Biochemist: How does a small helical binder hold a surface where greasy and aromatic side chains lie beside glutamates, which are costly to take out of water? The target is a DUF3630 family protein from Pseudoalteromonas xiamenensis.

The target sequence is: MTTLHFDEQHAIIWVKPDLFPYQEEFELWATVFLHHDALTWLEMHTGADRCQVRFRFQEESFNLNYDYYSDSIWINPEGIEAEALLLQLHKIF

The starting minibinder is: VTPEQADTPEDLIAAGLAIIEDVMAAKRAGEDPDEVERRYEERARRFKSKSFARLLFALIRLVLSR

Backbone model:
């Protein structure tokens, strides 16, 4: 079971899977998590501390982030227009 | 690469993705979700890594719940 929490104050969605993927498993997990007709996978960036998948919802861009230190996963919008859609995005999960 | 042959992280991910793609295809074809879950969880159990198999169980269920 994956639990989502909309944090309006910080304009993010916290994502809490029951089983957090290991670093090497994140891409597979994210492929399934973002598997929805309304979403388009754009690109993935892997850094030393974090992995990020950029995706599109209703013509706006968002990031799905995984922090290896804290085992944290969250979604942030890219700009004001995306921020306005964040609640709608939350509802499709 | 099969679950039994997957020794490297790259092979694990490739074999796992193949299973997930098959589950997505079975759901799209309208197959019975209980049968699809049983079939592909059985295949996922063939991985040597128990933690990876448990991740795949969770992912299979997520695909089928949507």
């Amino acid at each position: 079971m994956t639990t989502l929490h909309f944090d309006e104050q910080h304009a993010i969605i916290w994502v809490k899977p029951d089983l957090f993927p290991y670093q090497e498993e994140f891409e597979l997990w994210a492929t399934v998590f973002l598997h929805h007709d309304a979403l388009t996978w754009l690109e993935m960036h892997t850094g030393a501390d974090r992995c990020q998948v950029r995706f599109r919802f209703q013509e706006e861009s968002f990031n799905l982030n995984y922090d290896y230190y804290s085992d944290s996963i969250w979604i942030n919008p890219e700009g004001i227009e995306a921020e306005a859609l964040l609640l709608q995005l939350h509802k499709i999960f | 690469v099969t679950p039994e042959q997957a020794d490297t992280p790259e092979d694990l991910i490739a074999a796992g993705l193949a299973i997930i793609e098959d589950v997505m295809a079975a759901k799209r074809a309208g197959e019975d979700p209980d049968e699809v879950e049983r079939r592909y969880e059985e295949r996922a159990r063939r991985f040597k890594s128990k933690s990876f198999a448990r991740l795949l169980f969770a992912l299979i269920r997520l695909v089928l719940s949507r």

Structural biologist: Its first and third helices lie against a target helix that includes E25, L28, W29 and V32. All structures and binding effects we discuss are computed, not measured.

Biochemist: The binder's G16, in helix 1, only grazes target L28. What does G16->W do?

Structural biologist: It is expected to hurt, so glycine stays. Tryptophan rests against L28, but the binder's L17 and L59 lose that residue, and its M24 leaves target V32. The bulky ring probably displaces packing that already works.

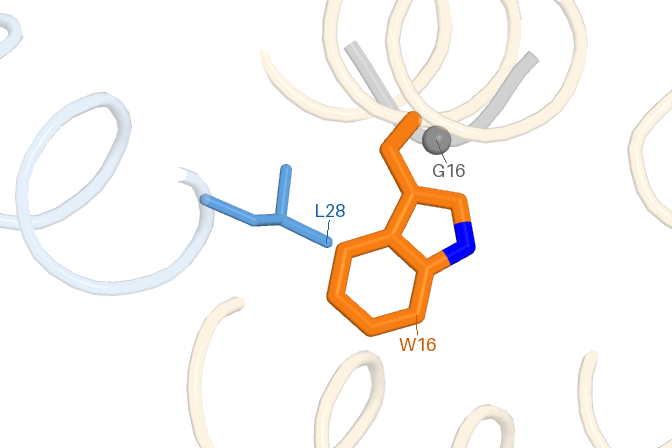
G16->W near target L28, with the old binder laid onto the new pose; in close-ups the old side chain is gray, the new one orange and target residues blue. Dashes in these pictures mark polar contacts in a single prediction; only those that persist from model to model count as bonds in the text.

Biochemist: In helix 3, L55 leans on target E25. How does L55->G fare?

Structural biologist: Predicted binding is greatly reduced, and leucine is retained. The model cannot place this mutant with confidence, so there are no contacts to read. Glycine may both leave a cavity and loosen the helix.

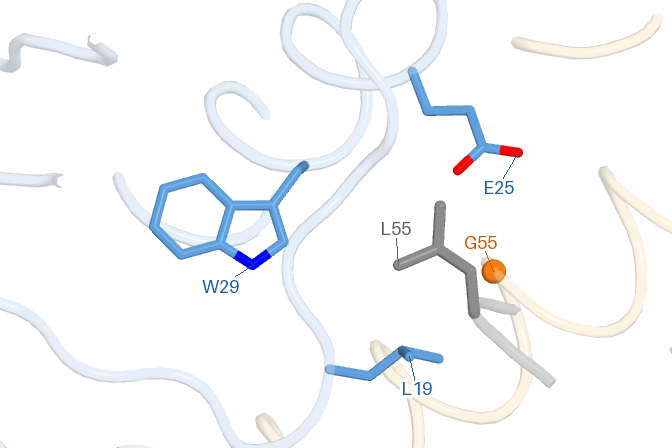
L55->G with target L19, E25 and W29.

Biochemist: The binder's terminal R66 touches target F33 and hydrogen-bonds to the backbone of V32, F33 and H35. What about R66->Y?

Structural biologist: Predicted affinity is lower, so we keep arginine. Tyrosine still bonds to the V32 and F33 backbone but loses the H35 bond, and it lies against target H36 instead of F33. Arginine's flexible, positive side chain probably suits the exposed carbonyls at this helix end better.

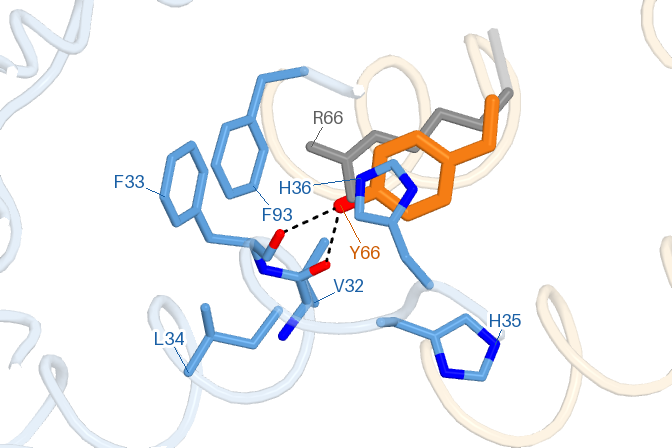
R66->Y with target V32, F33, L34, H35, H36 and F93.

Biochemist: R54, in helix 3, just brushes target L19. What follows from R54->Q?

Structural biologist: The mutation is predicted to improve binding, and this mutant becomes the running best. Glutamine makes the same faint contact with L19, so the contacts don't explain the gain.

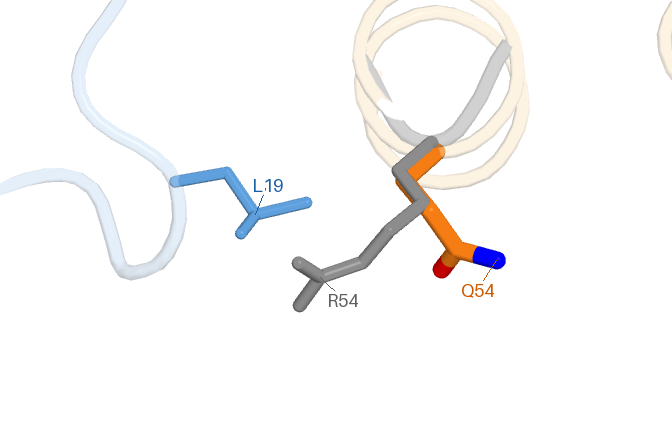
R54->Q beside target L19.

Biochemist: With Q54 in place, the binder's R66 rests on target F33 and bonds to its backbone. How does R66->Y do here?

Structural biologist: It again impairs predicted binding and is dropped. Tyrosine keeps the backbone bond but lies against target H35 and H36. In both backgrounds it gives up packing against F33, which may be part of the cost.

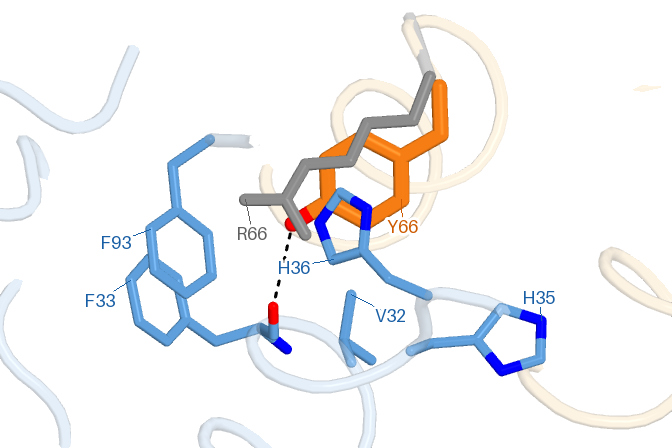
R66->Y with target V32, F33, H35, H36 and F93.

Biochemist: M24, in helix 1, reaches target V32 and H35. What happens with M24->Q?

Structural biologist: Predicted binding is essentially unchanged, and methionine remains. Glutamine holds on to H35 but not V32, suggesting that this edge position tolerates a polar side chain of similar length.

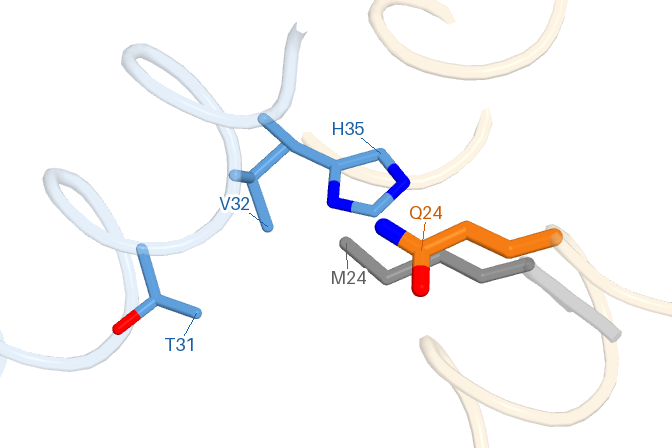
M24->Q with target T31, V32 and H35.

Biochemist: I13, also in helix 1, sits against target E25. And I13->E?

Structural biologist: The mutant is less likely to bind, by the model, and is set aside. The new carboxylate lies close to target E27, and the two negative charges presumably repel.

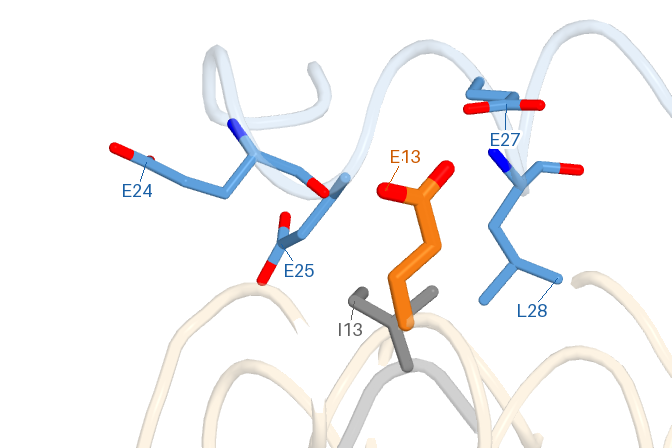
I13->E with target E24, E25, E27 and L28.

Biochemist: V63, in helix 3, contacts target V32. What does V63->F bring?

Structural biologist: Predicted affinity is about the same, so valine stays. The ring meets target H35 instead of V32, and the binder's L55 picks up target P21. The exchange seems to be an even one.

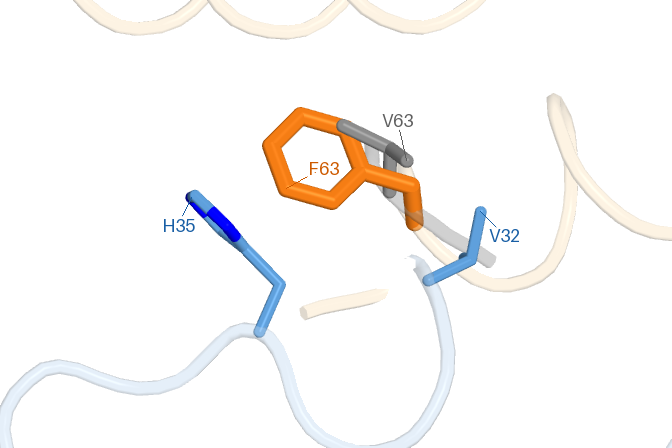
V63->F with target V32 and H35.

Biochemist: Return to the binder's I13, against target E25. What about I13->R?

Structural biologist: Predicted affinity is much higher, making this the running best. Arginine lies along target E27 and forms a salt bridge with it. The binder's P9 also gains target E24, while its L62 moves from V32 to F33. Given the glutamate result, opposite charge is the likely reason.

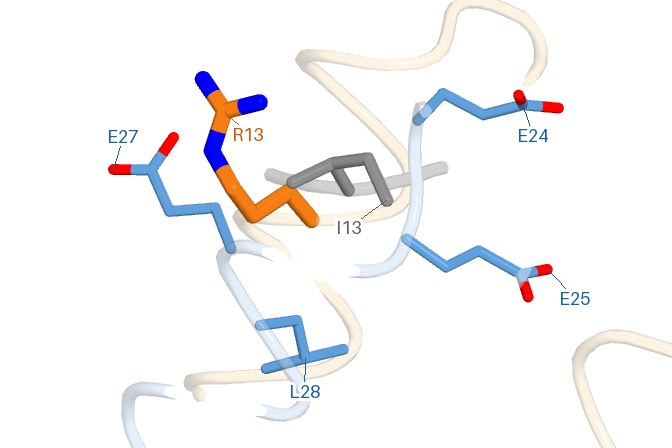
I13->R with target E24, E25, E27 and L28.

Biochemist: So the binder's R13 now pairs with target E27. What is the effect of R13->W?

Structural biologist: It is expected to hurt badly, and arginine is kept. Tryptophan contacts target L28 but cannot form the salt bridge, while the binder's P9 loses E24 and its R66 loses packing against F33. Bulk apparently cannot replace charge here.

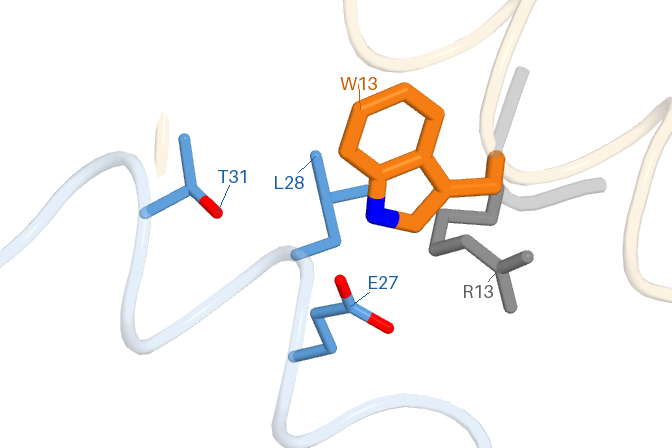
R13->W with target E27, L28 and T31.

Biochemist: The binder's P33, in helix 2, has no lasting contact with the target. What about P33->L?

Structural biologist: The model sees no real change in binding, so proline stays. Leucine makes no lasting contact either, as expected for a position away from the interface.

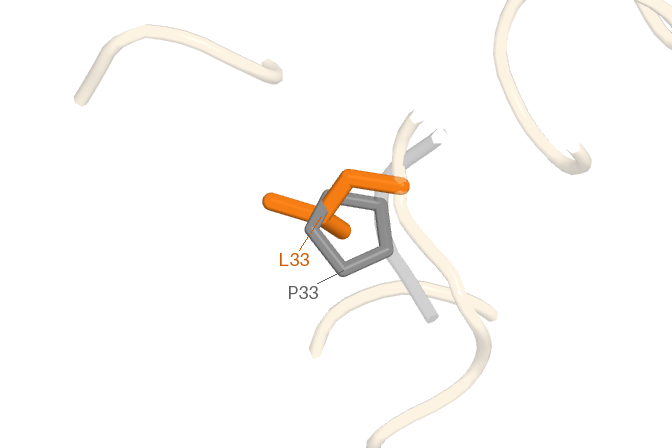
P33->L, with no target residue close enough to be drawn.

Biochemist: L17, in helix 1, nestles against target L28. How does L17->Y fare?

Structural biologist: Predicted binding is sharply reduced, and the mutation is discarded. Yet tyrosine touches target E27, L28 and T31, and hydrogen-bonds to T31 and to both the side chain and backbone of E27. These contacts don't explain the loss. Perhaps the ring fits poorly, or its bonds fail to repay the cost of shedding water.

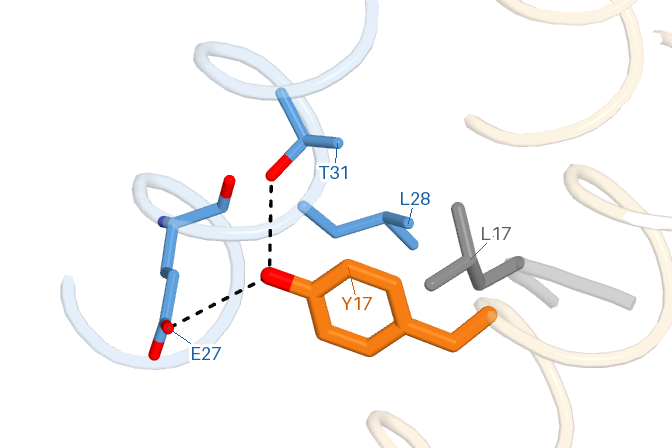
L17->Y with target E27, L28 and T31.

Biochemist: A turn further along, I20 covers target V32. What does I20->V do?

Structural biologist: Predicted binding holds about level, and isoleucine is retained. Valine still reaches V32, though the binder's P9 slips off target E24. The missing carbon seems to matter little.

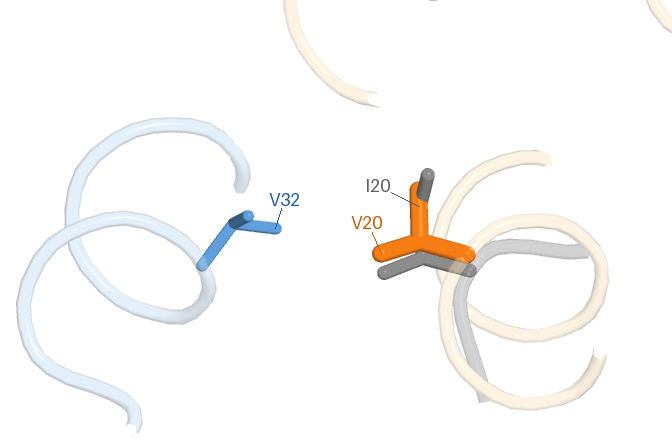
I20->V beside target V32.

Biochemist: S51, in helix 3, scarcely reaches target Y22. What about S51->R?

Structural biologist: This is expected to help, and it joins Q54 and R13 in the running best. Arginine stretches across target L19 and Y22, hydrogen-bonds to the F20 backbone and forms a salt bridge with E25. Those gains seem to outweigh losses elsewhere: the binder's R13 gives up its salt bridge with E27, its P9 leaves E24, and its F52 leaves E25.

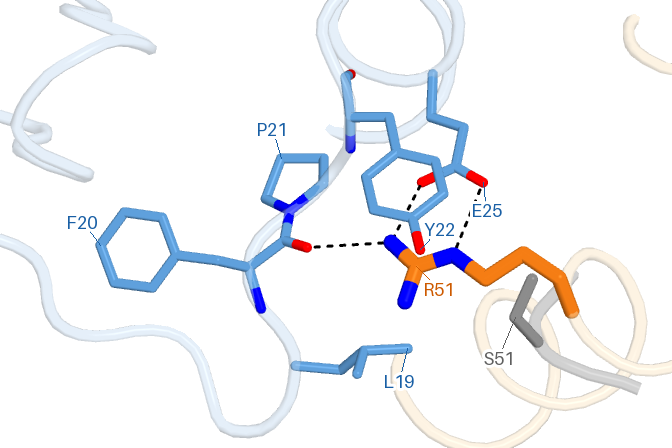
S51->R with target L19, F20, P21, Y22 and E25.

Biochemist: With the binder's R51 engaging target L19, F20, Y22 and E25, what does R51->E do?

Structural biologist: The mutant is far less likely to bind, by the model, so arginine stays. Glutamate only skims Y22. The contacts that the binder's P9, R13 and F52 had lost return, but its R13 leaves target L28 and its L62 leaves F33. A short, negative side chain probably cannot serve a site offering a carboxylate and a backbone carbonyl.

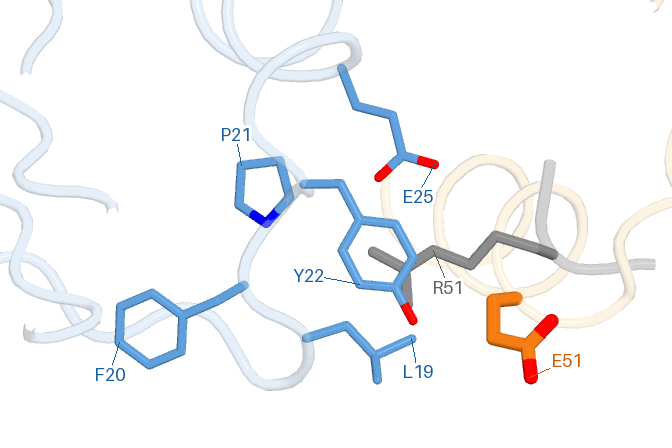
R51->E with target L19, F20, P21, Y22 and E25.

Biochemist: L59, in helix 3, fits against target L28, W29 and V32. How about L59->M?

Structural biologist: It is predicted to impair binding, and leucine remains. Methionine touches the same residues, while contacts elsewhere shift both ways: the binder's R51 gains a bond to target Y22, for example, and its R66 loses packing against F33. No clear cause emerges, though branched leucine may fill the spot more snugly.

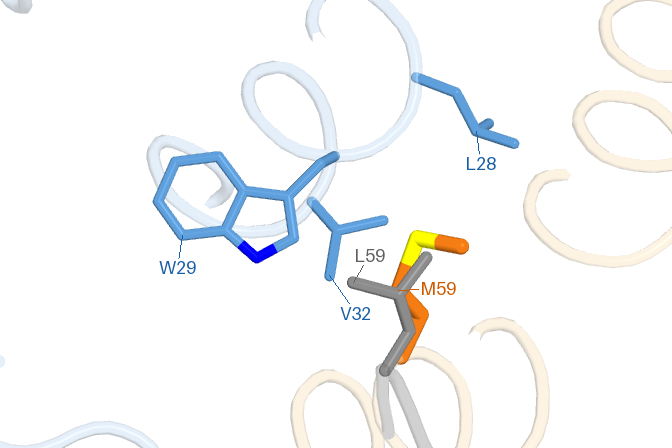
L59->M with target L28, W29 and V32.

Biochemist: Which design comes out best overall?

Structural biologist: The one carrying I13->R, S51->R and R54->Q. Its predicted affinity is much higher than the starting binder's, and the model is confident in its interface.

Its sequence is: VTPEQADTPEDLRAAGLAIIEDVMAAKRAGEDPDEVERRYEERARRFKSKRFAQLLFALIRLVLSR

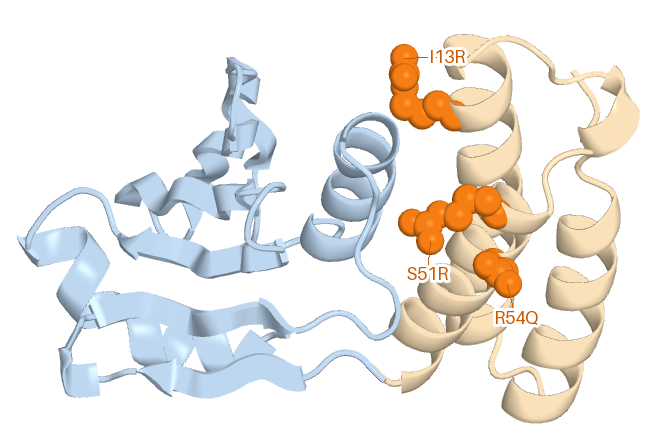
The whole final complex, with the target pale blue, the binder pale orange and side chains that differ from the start as orange spheres.

Biochemist: What does this target want from a binder?

Structural biologist: The predictions favor a hydrophobic center flanked by arginines. In the center, the binder's L17, I20, F52 and L59 cover target L28, W29 and V32, with L55 against E25 and L62 against T2 and F33. Leucine beats the alternatives tried at 17, 55 and 59.

Around that center, the binder's R13 lies against target E27 and L28, although its salt bridge is absent from the final model. Its R51 pairs with target E25 and the F20 backbone, and its R66 bonds to the F33 backbone while touching F33 and F93. Glutamine is favored over arginine at 54 for unclear reasons, and binder positions 20, 24, 33 and 63 tolerate the substitutions tried.

The predictions argue against glutamate at binder positions 13 and 51, glycine at 55, methionine at 59, and large aromatic rings at 13, 16, 17 and 66, even where a ring adds contacts.